The target was a YtzH-like protein from Bacillaceae, with this sequence: MPLTSKDQLHILYDLLSEQSEVCQGSISECQQIQRLVHSLLSKEDVTNKEVLDLLPDIYHYGRQGELAEDLSQHISNHTTHLQQWTNSIQASNDS

The starting design was an 89-residue minibinder: LSHVKTLEEKIDYMYKLLDDIEKEVRGSKRMMKEAKKARKDLDDFKNGKISLKEFIRLAKRFSRKLLNFLGYSHPLSADMYHLVRLFEQ

Structure prediction before any mutation:
């Protein structure tokens, strides 16, 4: 059974939540964030405007993490953003 | 179509799914290592060495790595994702 946009948002939520919680990650995870955002935007079935407006910012976060010299520091610098983003994603995925 | 699966049934299905995954990722030493770790995590959970919460955390990490390797459309990666979700419920 293929993964829906709701499934992909849930995966994105888990990924960002874990990075925020442990302030650690990998380049592969940053690339996965970018791929998830790209997929969600191209599907055009994410209807929550607040989440849609955040996706480009989340993509940029993933891109900068991929290029970061110190990924753990990059994540630590974004803890507030990560919490805001994950809260918005969770609220959207409740429906 | 739908039915309630017991914890024992979920564990049995995950072992079977890991067998199929190991066959599929045999060409990658990295993914074989990840699949064997996921099997050990399942063993530890079954034997009470780690909690359900910790097992779900580890299983989600494996599921994400599998999705990256096989792709989001591959039936094994999709099935593993959905099975981990069933443990969460």
């Amino acid at each position: 059974m293929p993964l829906t946009s709701k499934d992909q948002l849930h995966i994105l939520y888990d990924l960002l939540s874990e990075q925020s919680e442990v302030c650690q990650g990998s380049i592969s995870e940053c690339q996965q964030i970018q791929r998830l955002v790209h997929s969600l935007l191209s599907k055009e079935d994410v209807t929550n405007k607040e989440v849609l407006d955040l996706l480009p910012d989340i993509y940029h976060y993933g891109r900068q993490g991929e290029l970061a010299e110190d990924l753990s520091q990059h994540i630590s610098n974004h803890t507030t953003h990560l919490q805001q983003w994950t809260n918005s994603i969770q609220a959207s995925n409740d429906s | 179509l739908s039915h309630v699966k017991t914890l024992e049934e979920k564990i049995d299905y995950m072992y079977k799914l890991l067998d199929d995954i190991e066959k599929e990722v045999r060409g990658s030493k990295r993914m074989m290592k990840e699949a064997k770790k996921a099997r050990k995590d399942l063993d530890d959970f079954k034997n009470g060495k780690i909690s359900l919460k910790e097992f779900i955390r580890l299983a989600k990490r494996f599921s994400r790595k599998l999705l990256n390797f096989l792709g989001y459309s591959h039936p094994l990666s999709a099935d593993m994702y959905h099975l981990v979700r069933l443990f969460e419920q």

The site lay mostly on the target's helices. It offered a hydrophobic patch of Leu3, Ile11, Leu15 and Leu36, an acidic stretch of Asp7, Asp14 and Glu18, and a polar region around Gln32 and Arg35. The binder met it with its third and fourth helices and the loop between them.

Every structure and outcome here came from computation, so experiments might tell a different story. Each mutant was built from, and compared with, the best design up to that point, which I'll call the parent sequence.

The first mutant, with proline in place of Arg64 and glutamate in place of Tyr72, showed a large loss in predicted affinity. In the binder's third helix, Arg64 had lain against the target's Ile11 and Leu15, formed a salt bridge with Glu18 and made a backbone hydrogen bond to Gln32. The loop residue Tyr72 had covered the target's Leu3 and Leu36 and hydrogen-bonded to Gln32. The mutant could not be placed reliably on the target. Proline may have disrupted the helix, though the two effects were not separated.

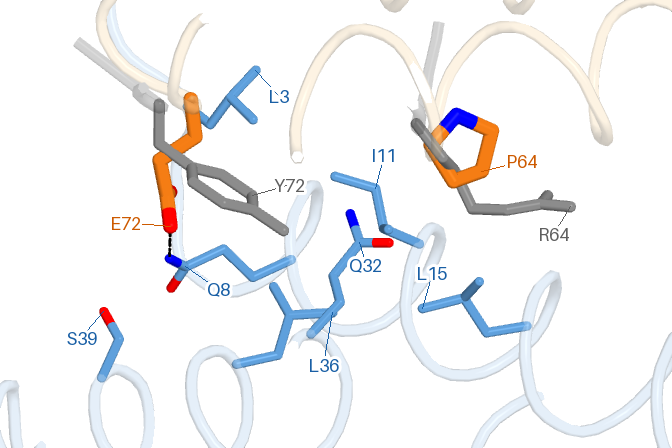
Proline in place of Arg64 and glutamate in place of Tyr72, with old side chains gray, new ones orange, and target residues, including Leu3, Ile11, Leu15 and Gln32, blue. Each close-up shows one of several predicted models, with close polar atoms joined by dashes; the discussion ignores those that don't recur across predictions.

In terms of predicted binding, valine in place of Lys60 with aspartate in place of Arg61 was a long step backward. These third-helix residues had formed salt bridges with the target's Asp14 and Glu18, respectively. No dependable complex emerged, plausibly because two positive charges had gone and a negative one now faced an acidic surface.

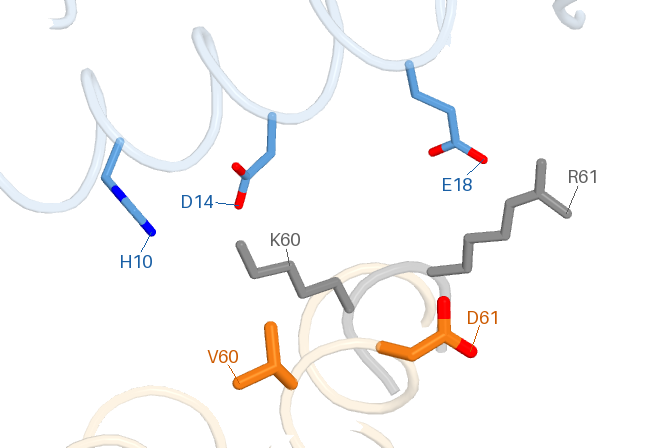
Valine in place of Lys60 and aspartate in place of Arg61, with the target's His10, Asp14 and Glu18.

The binder was next given glutamine in place of Asn68, and what followed was enhanced binding in the model. From the third helix, asparagine had hydrogen-bonded to the target's Gln32 and Arg35. Glutamine still rested against Gln32 but bonded instead to Ser28, including its backbone, while the binder's Tyr72 gained contact with the target's Arg35. The extra methylene probably let the amide reach a new partner. This mutant became the parent sequence.

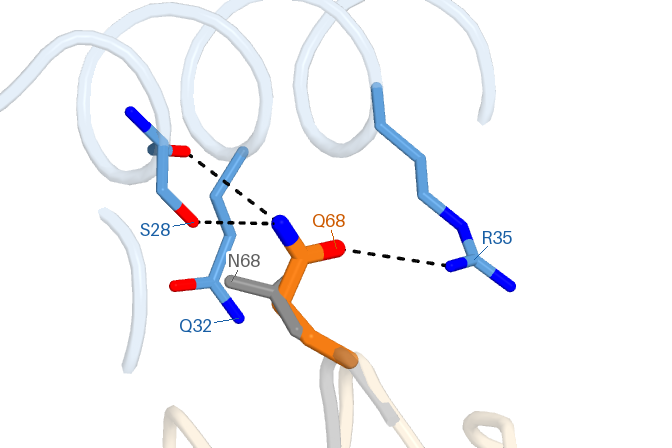
Glutamine in place of Asn68, with the target's Ser28, Gln32 and Arg35.

With aspartate in place of Gly71 and tyrosine in place of Asp79, the direction of predicted binding was steeply downward. Gly71 in the loop had only grazed the target's Arg35, as Asp79 in the fourth helix had grazed Met1. Such faint contacts did not explain why the complex became uncertain. Perhaps the loop needed a backbone shape that glycine adopts easily.

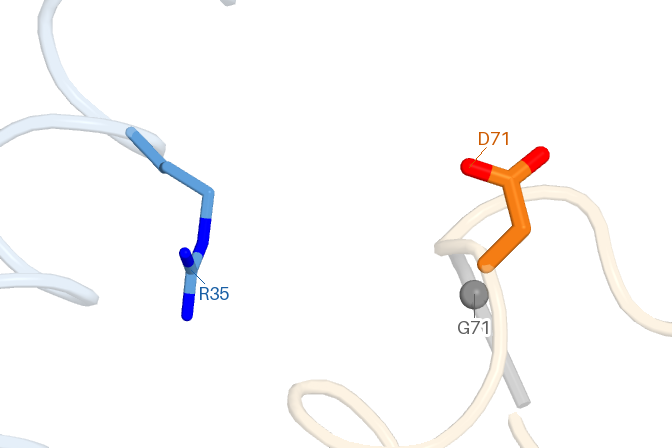
Aspartate in place of Gly71, with the target's Arg35.

Phenylalanine in place of Asp79, assessed alone against the target, gave a loss in computed affinity. The marginal contact with the target's Met1 disappeared, and the ring found no lasting partner there. A hydrophobic group may have been poorly suited to this edge of the interface, but the contacts said little.

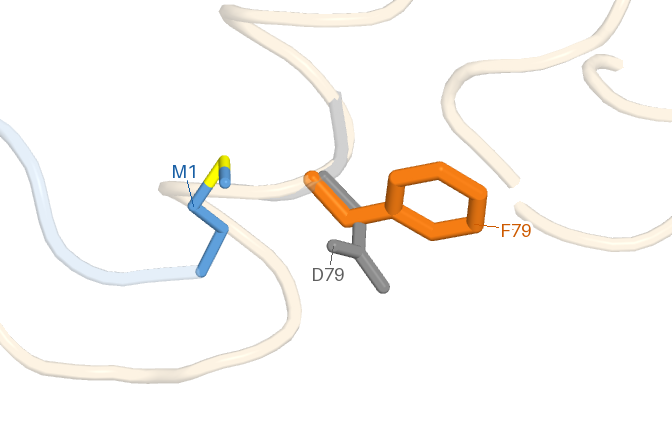
Phenylalanine in place of Asp79, with the target's Met1.

For modelled binding, histidine in place of Arg85 was a step back from the parent sequence. Arginine had reached from the fourth helix to lie against the target's His10, which the new histidine hardly met. The shorter side chain probably could not span the gap.

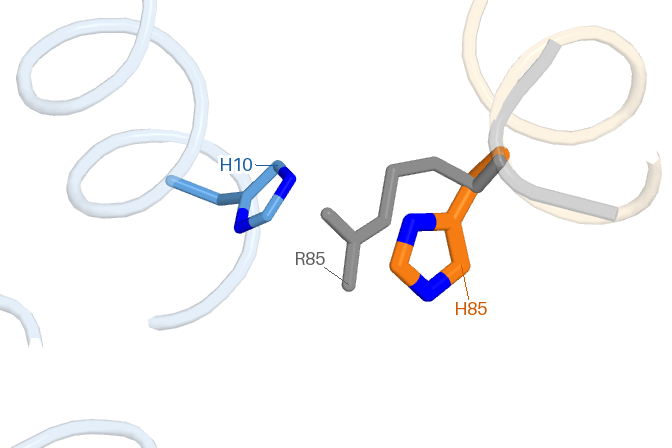
Histidine in place of Arg85, with the target's His10.

The binder then received threonine in place of Gln68 and valine in place of Asp79, and predicted binding was severely impaired. Gln68 had supplied the hydrogen bonds to the target's Ser28, whereas Asp79 had offered almost no contact. The mutant had no trustworthy position on the target. Threonine's short reach may have mattered, and both new residues branch at the beta carbon, which helices tend to disfavor.

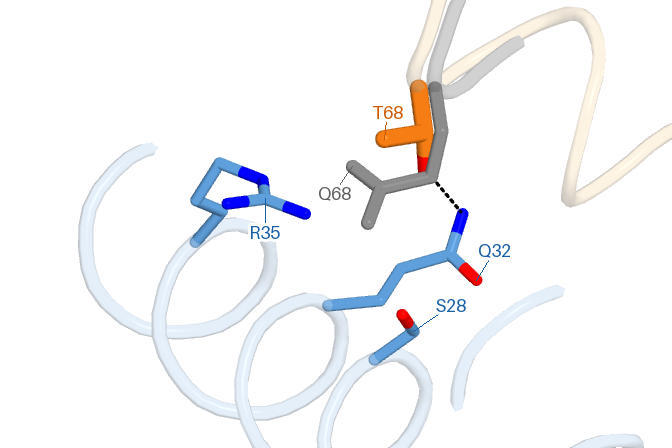
Threonine in place of Gln68, with the target's Ser28, Gln32 and Arg35.

With asparagine in place of Arg57 and methionine in place of Tyr72, predicted binding moved in neither direction to speak of. Position 57, in the third helix, lost its salt bridge to the target's Glu18. Tyrosine had touched the target's Leu3, Ile11, Arg35 and Leu36 and bonded to Gln32, while methionine lay against Leu3 and Gln8. Possibly methionine preserved enough hydrophobic contact, and the binder's other arginines satisfied Glu18. The parent sequence stayed as it was.

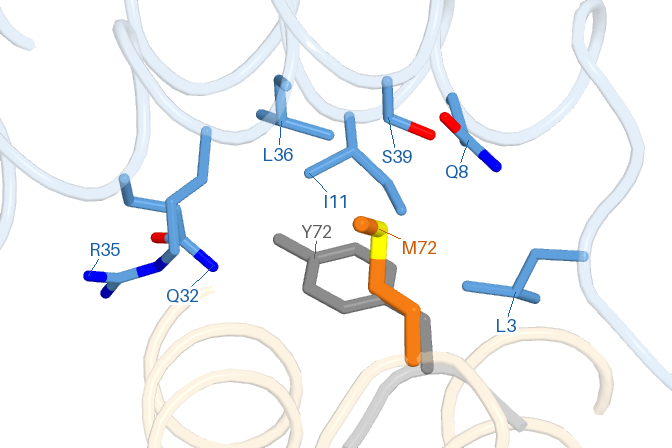
Methionine in place of Tyr72, with target residues including Leu3, Gln8, Gln32 and Leu36.

The mutant with threonine in place of Ala78 and asparagine in place of Asp79 showed a gain in predicted affinity. These fourth-helix positions kept their partners, with 78 against the target's Leu3 and 79 just brushing Met1, so the contacts did not explain the gain. Threonine may have fitted more snugly, or removing a negative charge may have helped. Both substitutions were carried forward.

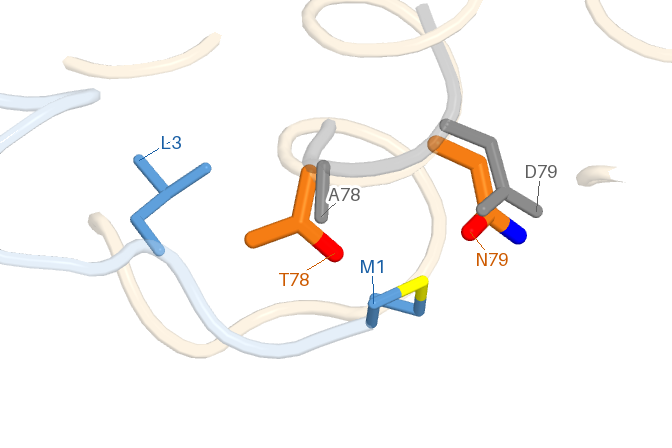
Threonine in place of Ala78 and asparagine in place of Asp79, with the target's Met1 and Leu3.

In terms of computed binding, alanine in place of Leu67 with valine in place of Tyr72 was a major setback. Leu67, in the third helix, had rested on the target's Ile11, and Tyr72 had spanned Leu3, Arg35 and Leu36 while bonding to Gln32. No convincing arrangement remained. Shrinking both side chains probably removed packing without supplying anything in return.

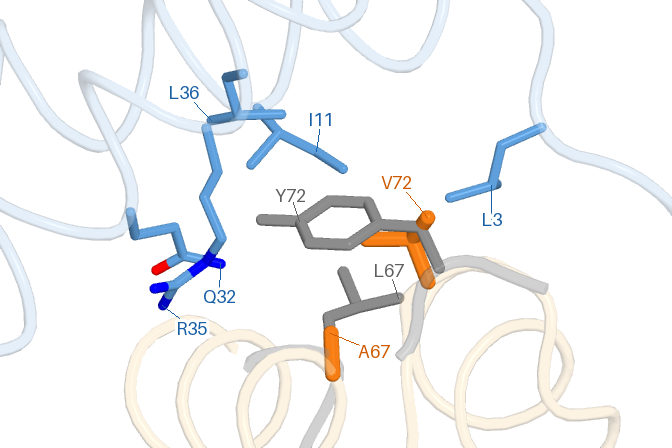
Alanine in place of Leu67 and valine in place of Tyr72, with the target's Leu3, Ile11, Gln32, Arg35 and Leu36.

The binder was changed by lysine in place of Tyr81 and histidine in place of Arg85, and a large predicted impairment followed. From the fourth helix, Tyr81 had nestled against the target's Leu3, Asp7 and Ile11 and bonded to the backbone of Asp7. Arg85 had contacted His10 and, in this parent, formed a salt bridge with Asp7. The mutant's placement was unreliable. Histidine alone had done less harm in an earlier parent, suggesting that exchanging the ring for a charge added to the damage.

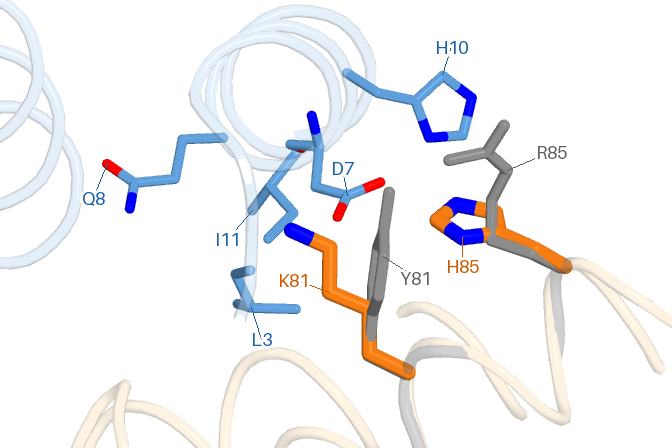
Lysine in place of Tyr81 and histidine in place of Arg85, overlaid on the parent's pose, with target residues including Leu3, Asp7, His10 and Ile11.

For glycine in place of Leu67 and glutamate in place of Tyr72, the direction of modelled binding was downward. Glycine gave up the contact with the target's Ile11. Glutamate lost Leu3 and Leu36, but kept a hydrogen bond to Gln32 and formed a salt bridge with Arg35. Elsewhere, the binder's Gln68 and Thr78 gained hydrogen bonds, while Tyr81 lost its bond to the target's Asp7 backbone and His82 left Leu3. The new polar contacts may explain why this pair cost less than alanine and valine had.

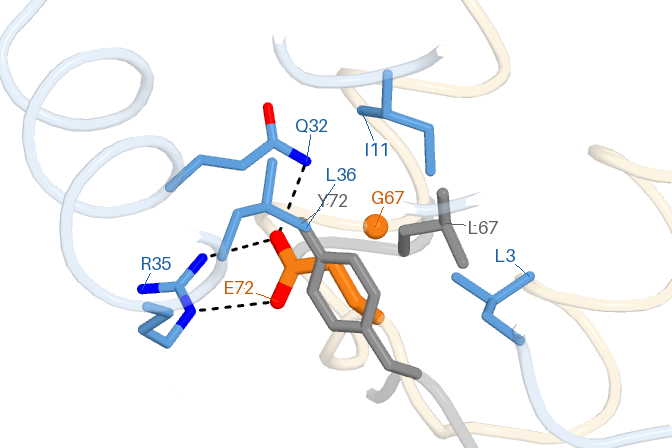
Glycine in place of Leu67 and glutamate in place of Tyr72, with the target's Leu3, Ile11, Gln32, Arg35 and Leu36.

The mutant with isoleucine in place of both Val25 and Leu83 gave a gain in computed affinity. Neither position, in the first and fourth helices respectively, touched the target consistently before or after. A change in the binder's own packing was one possible cause, though the contacts could not show it. Both substitutions entered the parent sequence.

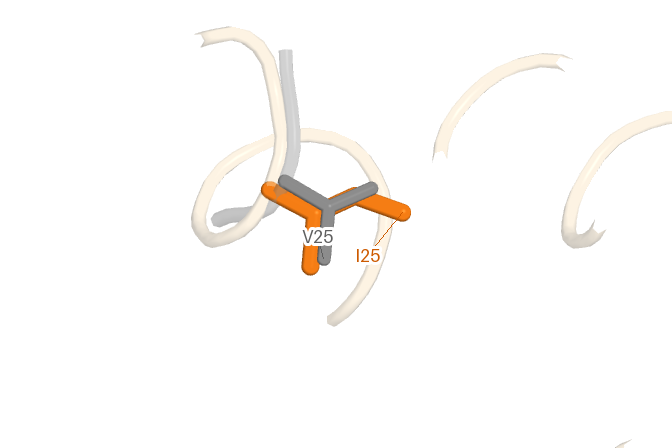
Isoleucine in place of Val25, with no target residue near enough to draw.

As for predicted binding, glutamate in place of Lys37 with lysine in place of Leu52 was an improvement over the parent sequence. These positions, in the second and third helices, made no sustained contact with the target in either form. The interface therefore offered no explanation, although the altered charges might have favored the binder's fold. Both were kept.

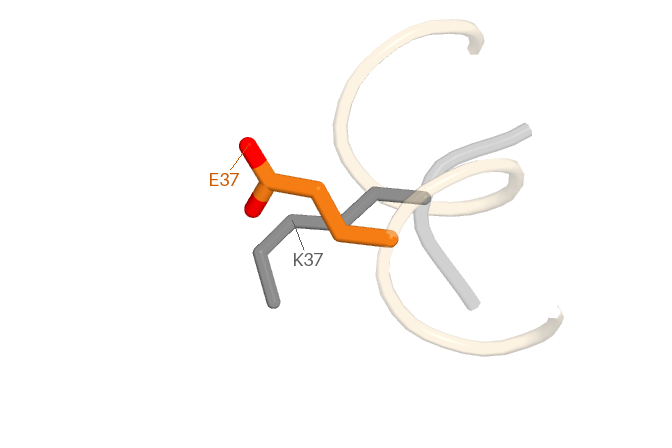
Glutamate in place of Lys37, with no target residue close enough to appear.

The binder then took asparagine in place of Lys60 and methionine in place of Tyr81, and expected binding was greatly impaired. Lys60 had paired with the target's Asp14, and Tyr81 had combined packing against Leu3 and Ile11 with hydrogen bonding to Asp7. The model no longer settled on a complex, plausibly because asparagine lacked the charge and methionine lacked the ring and hydroxyl.

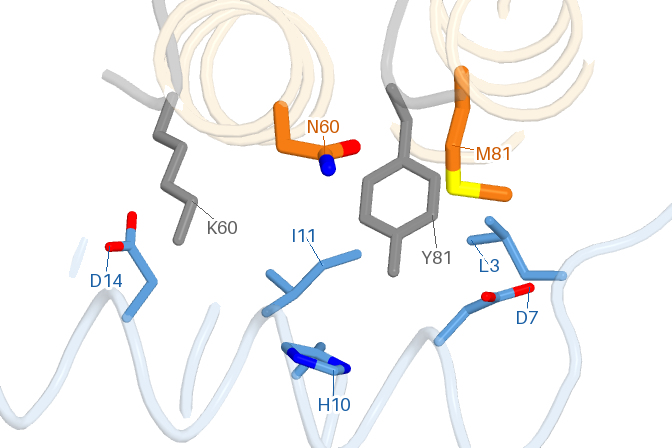
Asparagine in place of Lys60 and methionine in place of Tyr81, with target residues including Leu3, Asp7, Ile11 and Asp14.

With lysine in place of Leu67 and arginine in place of Gln68, predicted binding went sharply downward. In this parent, Leu67 had touched the target's Leu3, while Gln68 had bonded to the Ser28 backbone and leaned on Gln32. How the mutant would sit was unclear. Positive charges probably suited neither the hydrophobic patch nor the neighborhood of the target's Arg35.

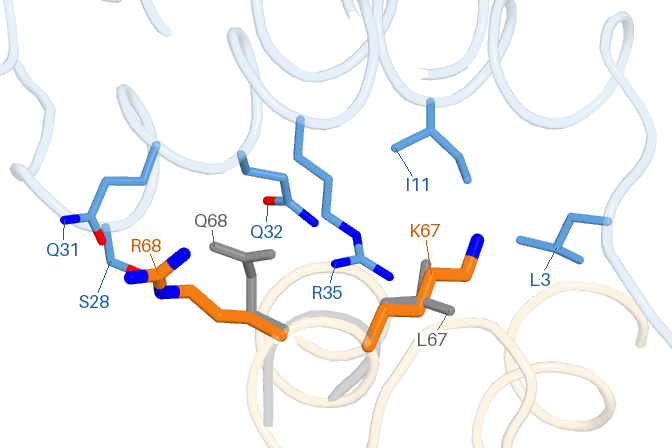
Lysine in place of Leu67 and arginine in place of Gln68, overlaid on the parent's pose, with target residues including Leu3, Ser28, Gln32 and Arg35.

The mutant with tyrosine in place of Arg30 and leucine in place of Gln68 showed a loss in modelled affinity. Position 30, in the second helix, had no regular target partner either way. Leucine lay against the target's Ser28 and Gln32, and the binder's Tyr72 gained packing with Gln32, but the hydrogen bond to the Ser28 backbone was gone. That loss was a plausible cause, though an effect of Tyr30 could not be excluded.

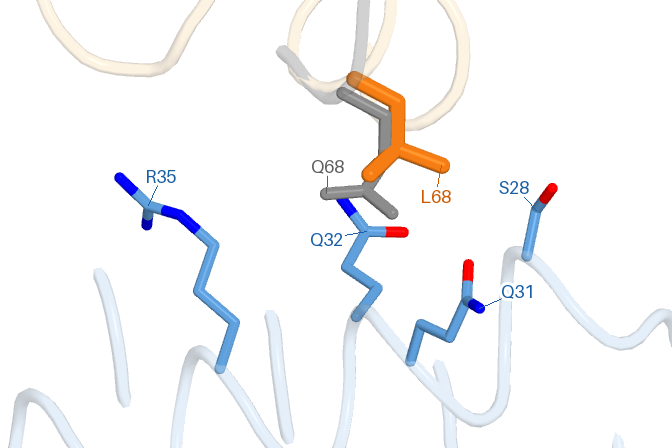
Leucine in place of Gln68, with the target's Ser28, Gln31, Gln32 and Arg35.

In terms of predicted binding, phenylalanine in place of Arg64 with lysine in place of Tyr81 fell far behind the parent sequence. Arg64 had stretched across the target's Ile11 and Leu15, and Tyr81 had engaged Leu3, Asp7 and Ile11. No reliable bound structure resulted. A rigid ring may have fitted poorly where a flexible chain had lain, and lysine again brought a charge toward hydrophobic residues.

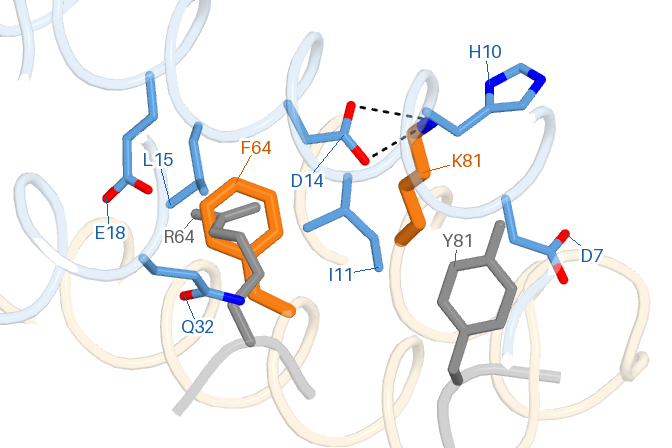
Phenylalanine in place of Arg64 and lysine in place of Tyr81, with target residues including Asp7, Ile11, Leu15 and Glu18.

The best design overall carried Ile25, Glu37, Lys52, Gln68, Thr78, Asn79 and Ile83. It was predicted to bind far better than the starting design, with a confidently modelled interface, and this was its sequence: LSHVKTLEEKIDYMYKLLDDIEKEIRGSKRMMKEAKEARKDLDDFKNGKISKKEFIRLAKRFSRKLLQFLGYSHPLSTNMYHIVRLFEQ

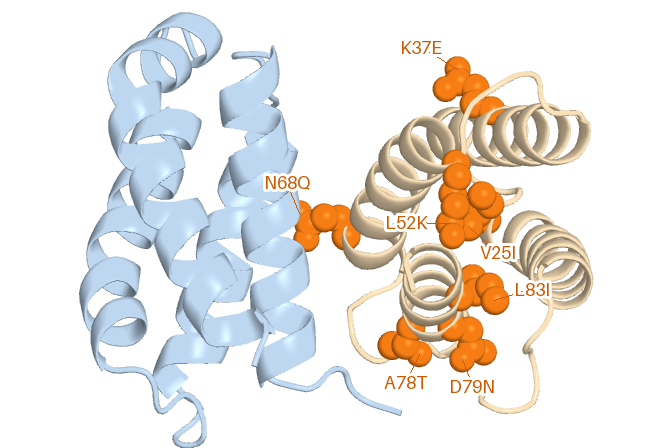
The whole final complex, with the target pale blue, the binder pale orange, and side chains that differ from the start as orange spheres.

So what did this target want from a binder? The predictions favored positive side chains along the third helix, with Lys60 facing the target's Asp14, and Arg57 and Arg61 facing Glu18, although Arg57 appeared replaceable in one pairing. Over the hydrophobic patch, they favored the long chain of Arg64, the bulk of Leu67, and tyrosines at 72 and 81 that could both pack and hydrogen-bond. Methionine was tolerated at 72 in that same pairing. Since these positions were changed in pairs, their individual importance remained an inference.

The clearest single preferences were for reach: glutamine at 68 to meet the target's Ser28, and arginine at 85 to meet His10. The predictions also favored Thr78 together with Asn79 near the target's N terminus, and paired substitutions outside the interface. They argued against an aromatic ring at 79 and against combinations that stripped positive charge from 60 and 61, put proline or phenylalanine at 64, replaced the loop's Gly71, shrank both 67 and 72, or set lysine against the hydrophobic patch.